The binder covered a surface of an OmpA family protein from Rhizobiaceae where the face of a β-sheet meets short helices and loops, mixing hydrophobic side chains with polar and charged ones. The 82-residue minibinder approached it mainly with its first helix and its own strands. All structures here were computed, and every gain, loss or tie was an estimate rather than a measurement.

Target sequence: MASLHLTNYSAGVYQLSSSQRTAIEHFVHTFEDTGLTFVVNGFSSSTADHERNLALSTARAAAVSELLVRLGVANDKIEQRSFGERLFSGNAGDGQITQSVLIHAE

Starting binder: DDDYEVEYVDPALRPRHGRSLERAIANLREVAREEGLDDFRIVSVRVEPLAGSEPYALVHIRLEDRRTGRPLRKFPFPIPPN

Predicted starting complex, target first:
Amino acid sequence: MASLHLTNYSAGVYQLSSSQRTAIEHFVHTFEDTGLTFVVNGFSSSTADHERNLALSTARAAAVSELLVRLGVANDKIEQRSFGERLFSGNAGDGQITQSVLIHAE
Amino acid sequence: DDDYEVEYVDPALRPRHGRSLERAIANLREVAREEGLDDFRIVSVRVEPLAGSEPYALVHIRLEDRRTGRPLRKFPFPIPPN
């Protein structure tokens, strides 16, 4: 099992950059025929209200999940989750981690 | 009730991430409560290095439904250092 941590999101941005897409394509190619499930966890900053933060994290996870499907990953092998800012409230350095998506193949 | 072990794959992660992990678990309980999963227990926690994303660590949390004992989900996420 392995993970890909996408950390190059600008504030408020959910669209994948070309470098993020390339990283995801490489990751999928490595694991797509292994029968593993791809867990896609989206995160956001704490700069807005909870509803907006959750929506951004959902959009980030959805964009990744949609790319996984286009790359041939079966929908039932993708578990999408979104957390907004909630998992990292109160942790030092949480601004960097909140602008991210974690993809885990297991 | 939630008497679980925390496995640090690399022992050096314990002093570097221990407080961050405690905060993340507390936050996870709040998220679970909001989603209606307040009857869960934590079965195990594993912390390992997150390759390519230093200084973050990867946390694996397994949850079970407290009433049925069924697995709820395996729950990987990153945490920052303390």

The first design carried p.Asn27Tyr + p.Val31Tyr, both in the binder's first helix. Predicted affinity was retained from the starting binder. Asn27 had hydrogen-bonded to the backbone of target Leu87 and Ser89, whereas Tyr27 bonded to the backbone of Arg86 and still lay against all three. Tyr31 met target Phe83, where the valine had met Arg86. The rings seemed to trade one set of contacts for another, and neither was kept.

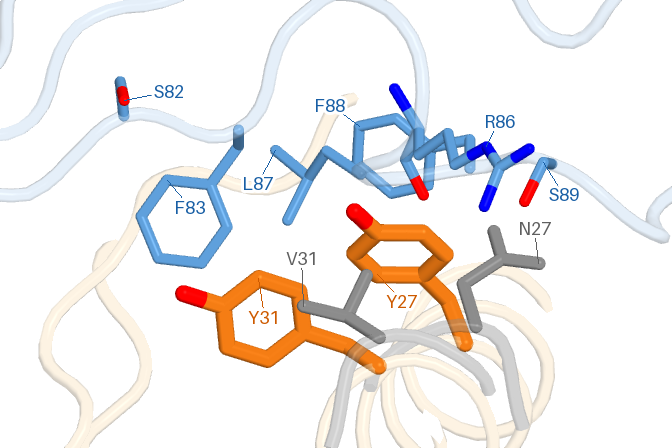
Close-up of p.Asn27Tyr + p.Val31Tyr near target Phe83, Arg86, Leu87 and Ser89, with old side chains gray, new ones orange and target residues blue. These views use one predicted model apiece and draw its polar contacts as dashes; the text follows the consensus of the predictions, so the two can differ.

For p.Leu58Phe + p.Ile79Leu, in the binder's third and fourth strands, the computed verdict was neutral. Phe58 kept the leucine's contact with target Leu102 and reached Ser3 and His104 as well. Ile79 had grazed target Phe88 and Ile97, but Leu79 made no lasting contact. Wider coverage of the sheet brought no net benefit, so the starting binder stayed.

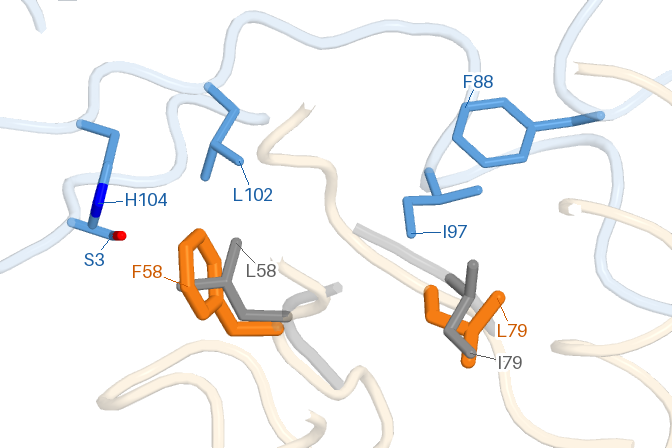
Replacements p.Leu58Phe + p.Ile79Leu, with target Ser3, Phe88, Ile97, Leu102 and His104.

Between the starting binder and p.Ser20Leu + p.Leu58Tyr, the better predicted binder was the starting one. Ser20, in the first helix, had brushed target Asn91, and Leu58 had rested against Leu102. The variant could not be placed reliably on the target, so its contacts were unknown. Since phenylalanine had been tolerated at 58, the added hydroxyl or the bulk at 20 may have been responsible.

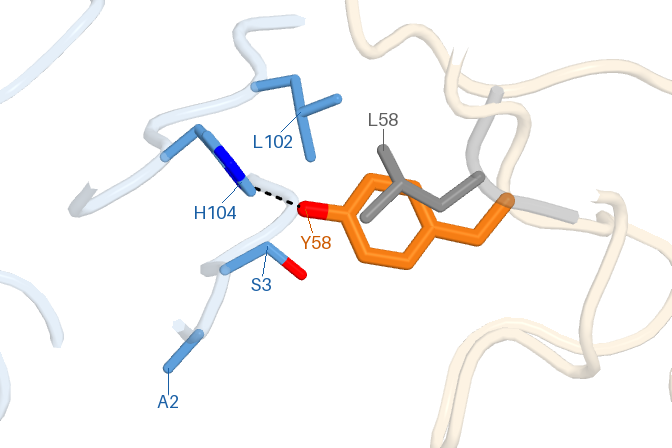
The p.Leu58Tyr replacement beside target Ala2, Ser3, Leu102 and His104.

With p.Ser20Ala + p.Val43Ala, the binder was predicted to hold the target more tightly. Ala20 formed a backbone hydrogen bond to target Asn91, which the serine had only skimmed. Alanine is small and suits helices, so it may have helped this segment settle against the target loop. Binder position 43, in the second strand, stayed clear of the target before and after, though an indirect effect was possible. The pair became the best design so far.

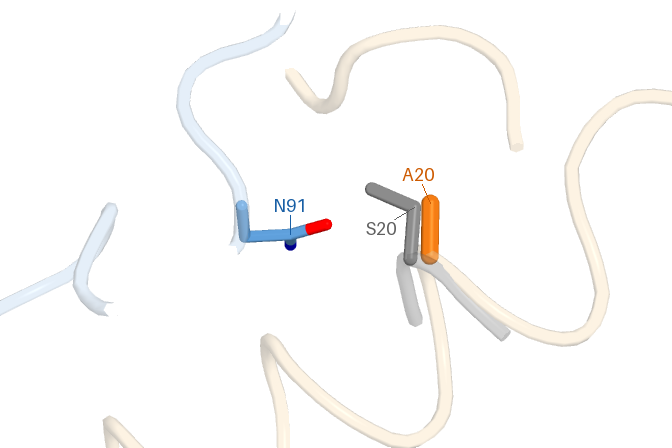
The p.Ser20Ala replacement next to target Asn91.

Made on that background, p.Arg23Gln improved predicted affinity again and was carried forward. In the first helix, Arg23 had bonded to the backbone of target Gly90 and leaned on Asn91. Gln23 kept the Asn91 contact without that bond, and binder His60 lost touch with target His104. These losses did not explain the gain, although a shorter, neutral side chain might be easier to accommodate beside this uncharged stretch of loop.

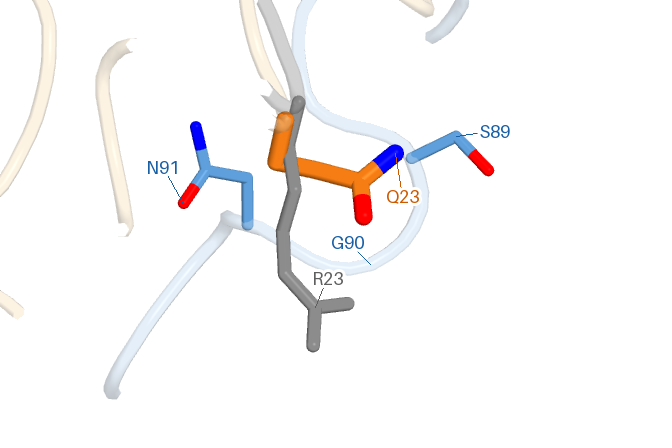
The p.Arg23Gln replacement alongside target Ser89, Gly90 and Asn91.

The computed verdict on p.His60Ile + p.Arg73Tyr, in the third and fourth strands, was unfavorable. Position 60 made only glancing contact with target His104 as either residue. Arg73 had lain against target Arg81, but Tyr73 scarcely reached it, and the backbone hydrogen bond from binder Lys74 to Arg81 disappeared. Removing a like charge might have seemed helpful, yet the pair apparently loosened this end of the strand and was dropped.

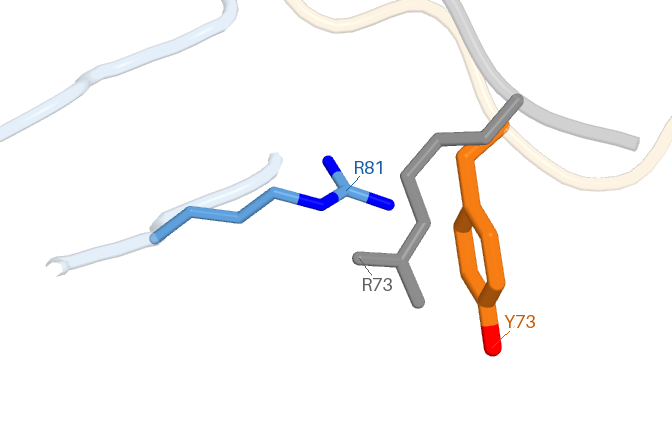
The p.Arg73Tyr replacement near target Arg81.

Of the best design so far and p.Glu35Pro + p.Leu50Asn, the former was by far the better predicted binder. Proline removed the salt bridge from Glu35 to target Arg86 and could also have distorted the first helix. In the second strand, Asn50 hydrogen-bonded to target His5, replacing the leucine's nonpolar contact with His5 and Leu102. Binder Pro78 also lost Leu102, while Arg73 moved from target Arg81 to a salt bridge with Glu79. Either replacement could have caused the drop.

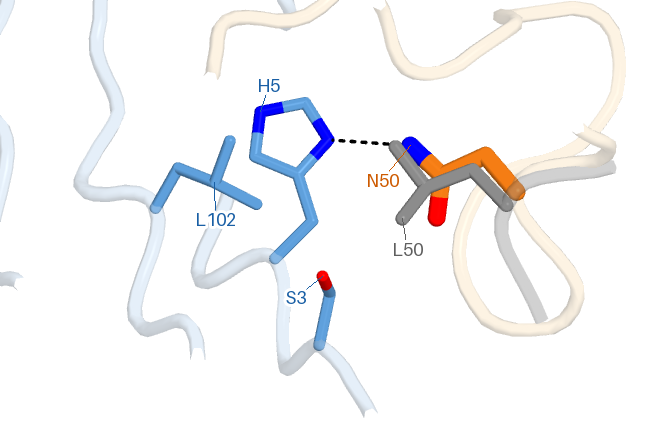
The p.Leu50Asn replacement facing target Ser3, His5 and Leu102.

Given p.Phe77Tyr, the binder was expected to bind more loosely. This fourth-strand ring had rested against target Leu87, and as tyrosine it touched target Phe43 too. The extra contact did not pay, perhaps because a hydroxyl among hydrophobic side chains gives up water without finding a partner. Phe77 stayed.

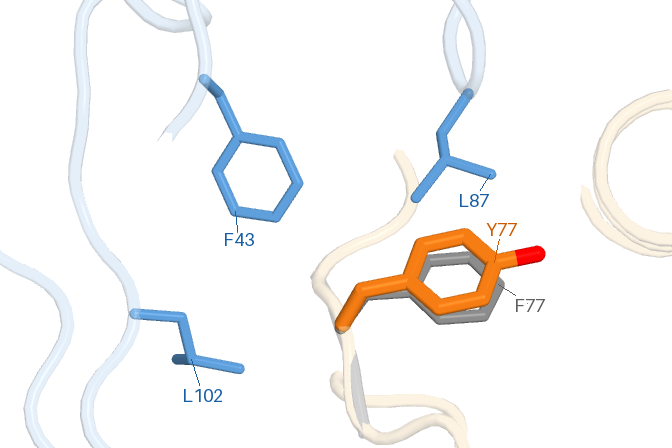
The p.Phe77Tyr replacement among target Phe43, Leu87 and Leu102.

Modelled affinity with p.Val31Ile fell below that of the best design so far. Val31 had fitted against both Phe83 and Arg86 of the target, while Ile31 kept only Arg86. Nearby, binder Asn27 gained a bond to the Arg86 backbone, and Phe75 took over from Arg73 against target Arg81. Losing Phe83 may have mattered more than size itself, since the larger Tyr31 had touched that ring in a neutral pair.

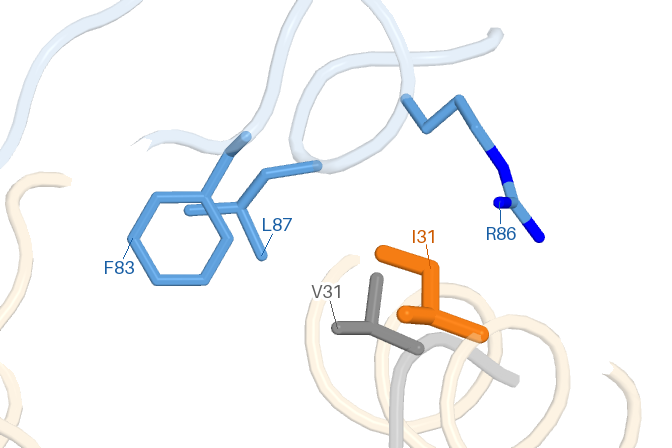
The p.Val31Ile replacement beside target Phe83, Arg86 and Leu87.

For p.Ala20Ser + p.Pro80Ala, the computed verdict was strongly unfavorable. Ala20 had bonded through its backbone to target Asn91, and Pro80, in the binder's terminal loop, had nestled against Asn91 and Ile97. No trustworthy arrangement of the complex emerged for the variant. Serine at 20 had been compatible with a defined complex earlier, which cast suspicion on losing the rigid proline, or on disturbing both neighbours of Asn91 together.

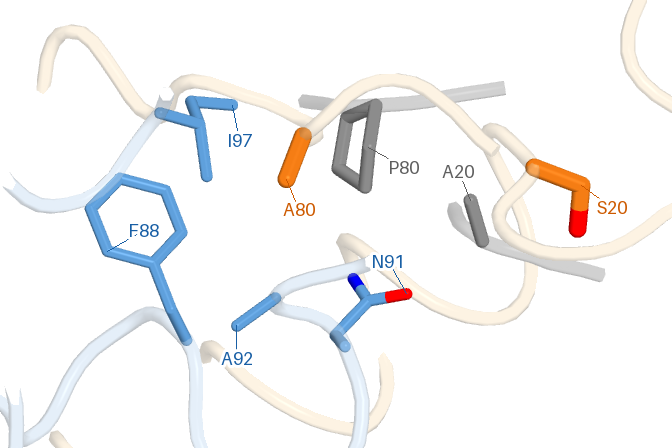
The p.Pro80Ala + p.Ala20Ser variant laid onto the earlier design's pose, with target Phe88, Asn91, Ala92 and Ile97.

Set against p.Glu34Leu, the best design so far was the better predicted binder by a wide margin. Glu34, late in the first helix, had formed a salt bridge with target Arg86. Leucine still touched the arginine but could not pair with its charge. The Glu35 bridge to Arg86 vanished too, along with the contacts of Ala20 with target Asn91 and Arg73 with target Arg81. Such widespread loss from a single replacement suggested that Glu34 anchored the helix.

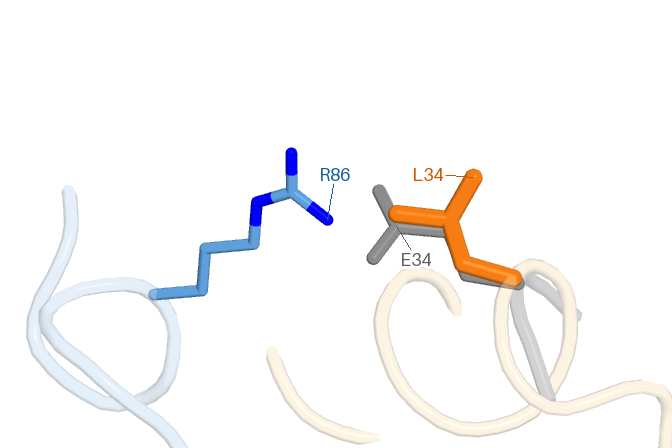
The p.Glu34Leu replacement opposite target Arg86.

The design with p.Ala24Arg + p.Leu28Phe, both in the first helix, was modelled as binding more loosely. Ala24 had hardly reached target Asn91, whereas Arg24 bonded to it and to the backbone of Leu87 and Ser89, and lay against Phe88. However, Phe28 kept little of the leucine's contact with target Leu87. Binder Ala20 and Gln23 also lost Asn91, and Asn27 no longer rested against Ser89. The larger side chains seemingly displaced useful contacts, despite gains along the binder's strands.

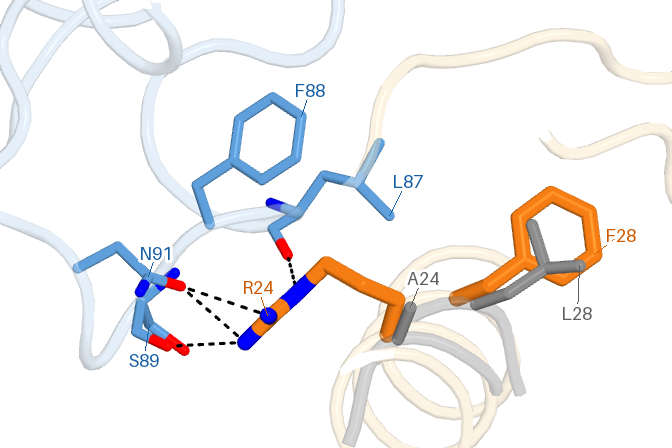
Replacements p.Ala24Arg + p.Leu28Phe, with target Leu87, Phe88, Ser89 and Asn91.

With p.Pro76Ala, predicted affinity was diminished. In the fourth strand, Pro76 had touched target His104 and made a backbone hydrogen bond to Asn41. Alanine kept His104, which binder His60 now also touched, but lost the bond. A small, less constrained residue probably offered nothing in exchange, and the proline was retained.

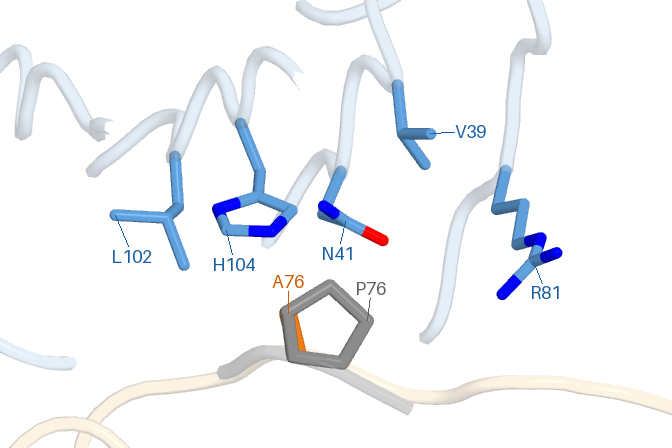
The p.Pro76Ala replacement near target Val39, Asn41 and His104.

The computed verdict on p.Glu30Arg + p.Pro76His was favorable, making it the best design so far. Glu30, in the first helix, had made no consistent contact, while Arg30 reached the backbone of target Arg86 with a hydrogen bond. His76 gave up the Asn41 bond, as alanine had, but spanned target Val39 and His104. Binder Arg73 lost target Arg81, and Pro78 lost Leu102. The Asn41 bond was thus apparently dispensable when other contacts were added, though the gain could not be assigned to either replacement alone.

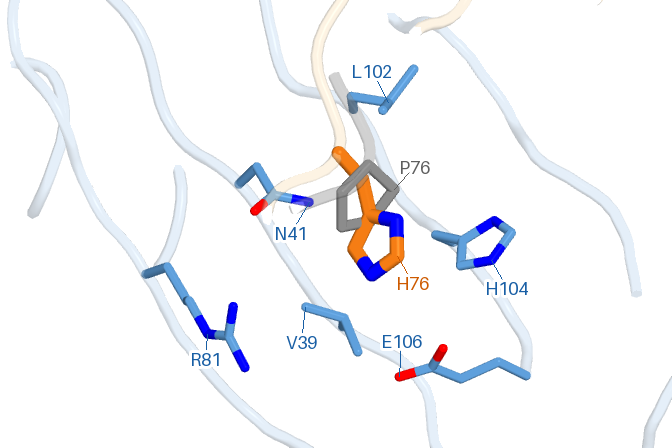
The p.Pro76His replacement with target Val39, Asn41, His104 and Glu106.

Between that design and p.Ala26Val, neither was the better predicted binder. Position 26 lay in the first helix but engaged the target as neither alanine nor valine, so the added hydrophobic bulk presumably had nothing to meet. Ala26 remained.

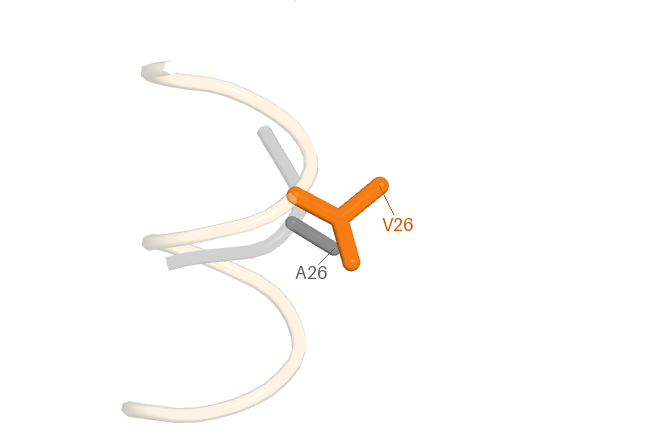
The p.Ala26Val replacement, with no target residue close enough to be drawn.

Carrying p.Lys74Ile + p.Pro80Ser, the binder was expected to hold the target less tightly. In the fourth strand, Ile74 preserved the backbone bond to target Arg81 but lost the lysine's salt bridge to Glu106, which bonded to binder His76 instead. Ser80 hydrogen-bonded to target Asp94, giving up the proline's fit against Asn91 and Ile97. Binder Ala20 and Gln23 also came away from the target loop. The new polar bonds apparently did not cover these losses, and the pair was discarded.

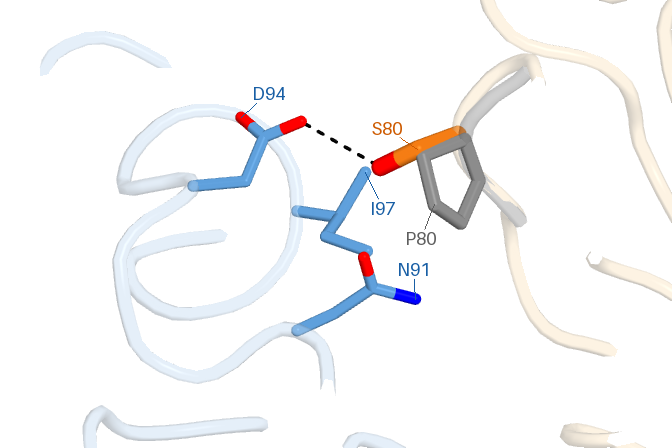
The p.Pro80Ser replacement near target Asn91, Asp94 and Ile97.

Under p.Glu35Gln, predicted affinity was essentially unchanged, and Glu35 stayed. The amide gave up the salt bridge with target Arg86 and only brushed Ser82 and Phe83. With Glu34 still present, this neighbouring charge seemed expendable. That hinted that the earlier failure of p.Glu35Pro + p.Leu50Asn owed more to the proline or to losing Leu50 than to the missing bridge.

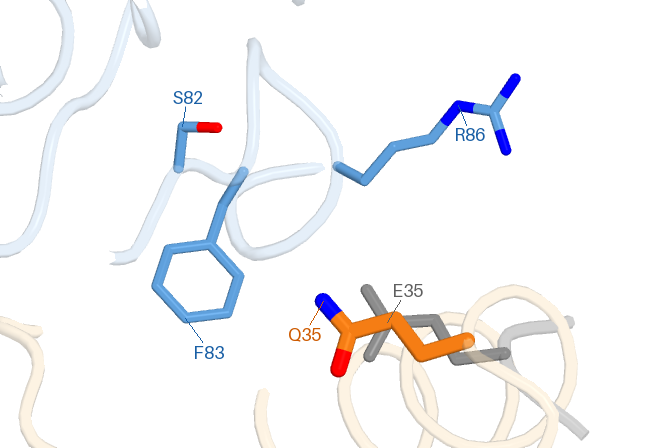
The p.Glu35Gln replacement beside target Ser82, Phe83 and Arg86.

The best design overall combined p.Ser20Ala + p.Arg23Gln + p.Glu30Arg + p.Val43Ala + p.Pro76His. It was predicted to bind far better than the starting binder, with a confidently modelled interface.

Final binder: DDDYEVEYVDPALRPRHGRALEQAIANLRRVAREEGLDDFRIASVRVEPLAGSEPYALVHIRLEDRRTGRPLRKFHFPIPPN

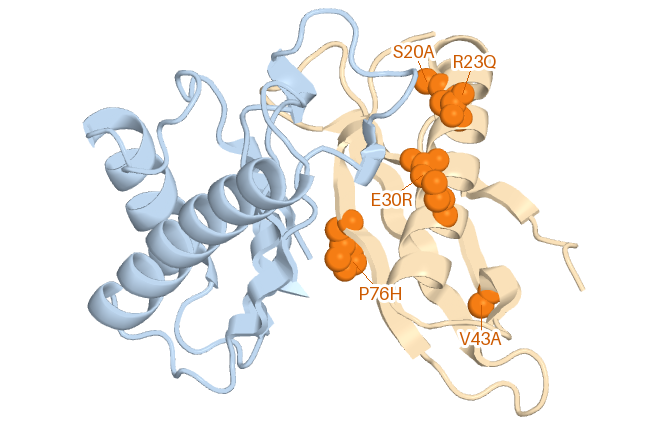
The whole final complex, with the target pale blue, the binder pale orange and side chains that differ from the start as orange spheres.

Taken together, the predictions favored a binder helix with an acid at 34 facing target Arg86, while the charge at 35 was optional. Valine at 31 and leucine at 28 suited the patch around target Phe83 and Leu87, with Asn27 and Arg30 bonding to the target backbone. Beside target Asn91, they favored a small residue at 20 and glutamine over arginine at 23.

Across the target's sheet, the favored binder kept hydrophobic Leu50 and Leu58 against Leu102, Phe77 against Phe43 and Leu87, His76 over Val39 and His104, and Lys74 paired with Glu106. Pro80 sat against target Asn91 and Ile97, and both designs lacking it fared worse, though each had another replacement. Binder Tyr56 and Pro78, around target His5 and Ile97, were also part of the interface but were never varied.

The predictions argued most clearly against leucine at 34, isoleucine at 31, alanine at 76 and tyrosine at 77. Paired replacements also warned against proline at 35, a polar residue at 50, and added bulk at 20, 24 and 28. New hydrogen bonds often failed to help when they came at the expense of an existing close fit.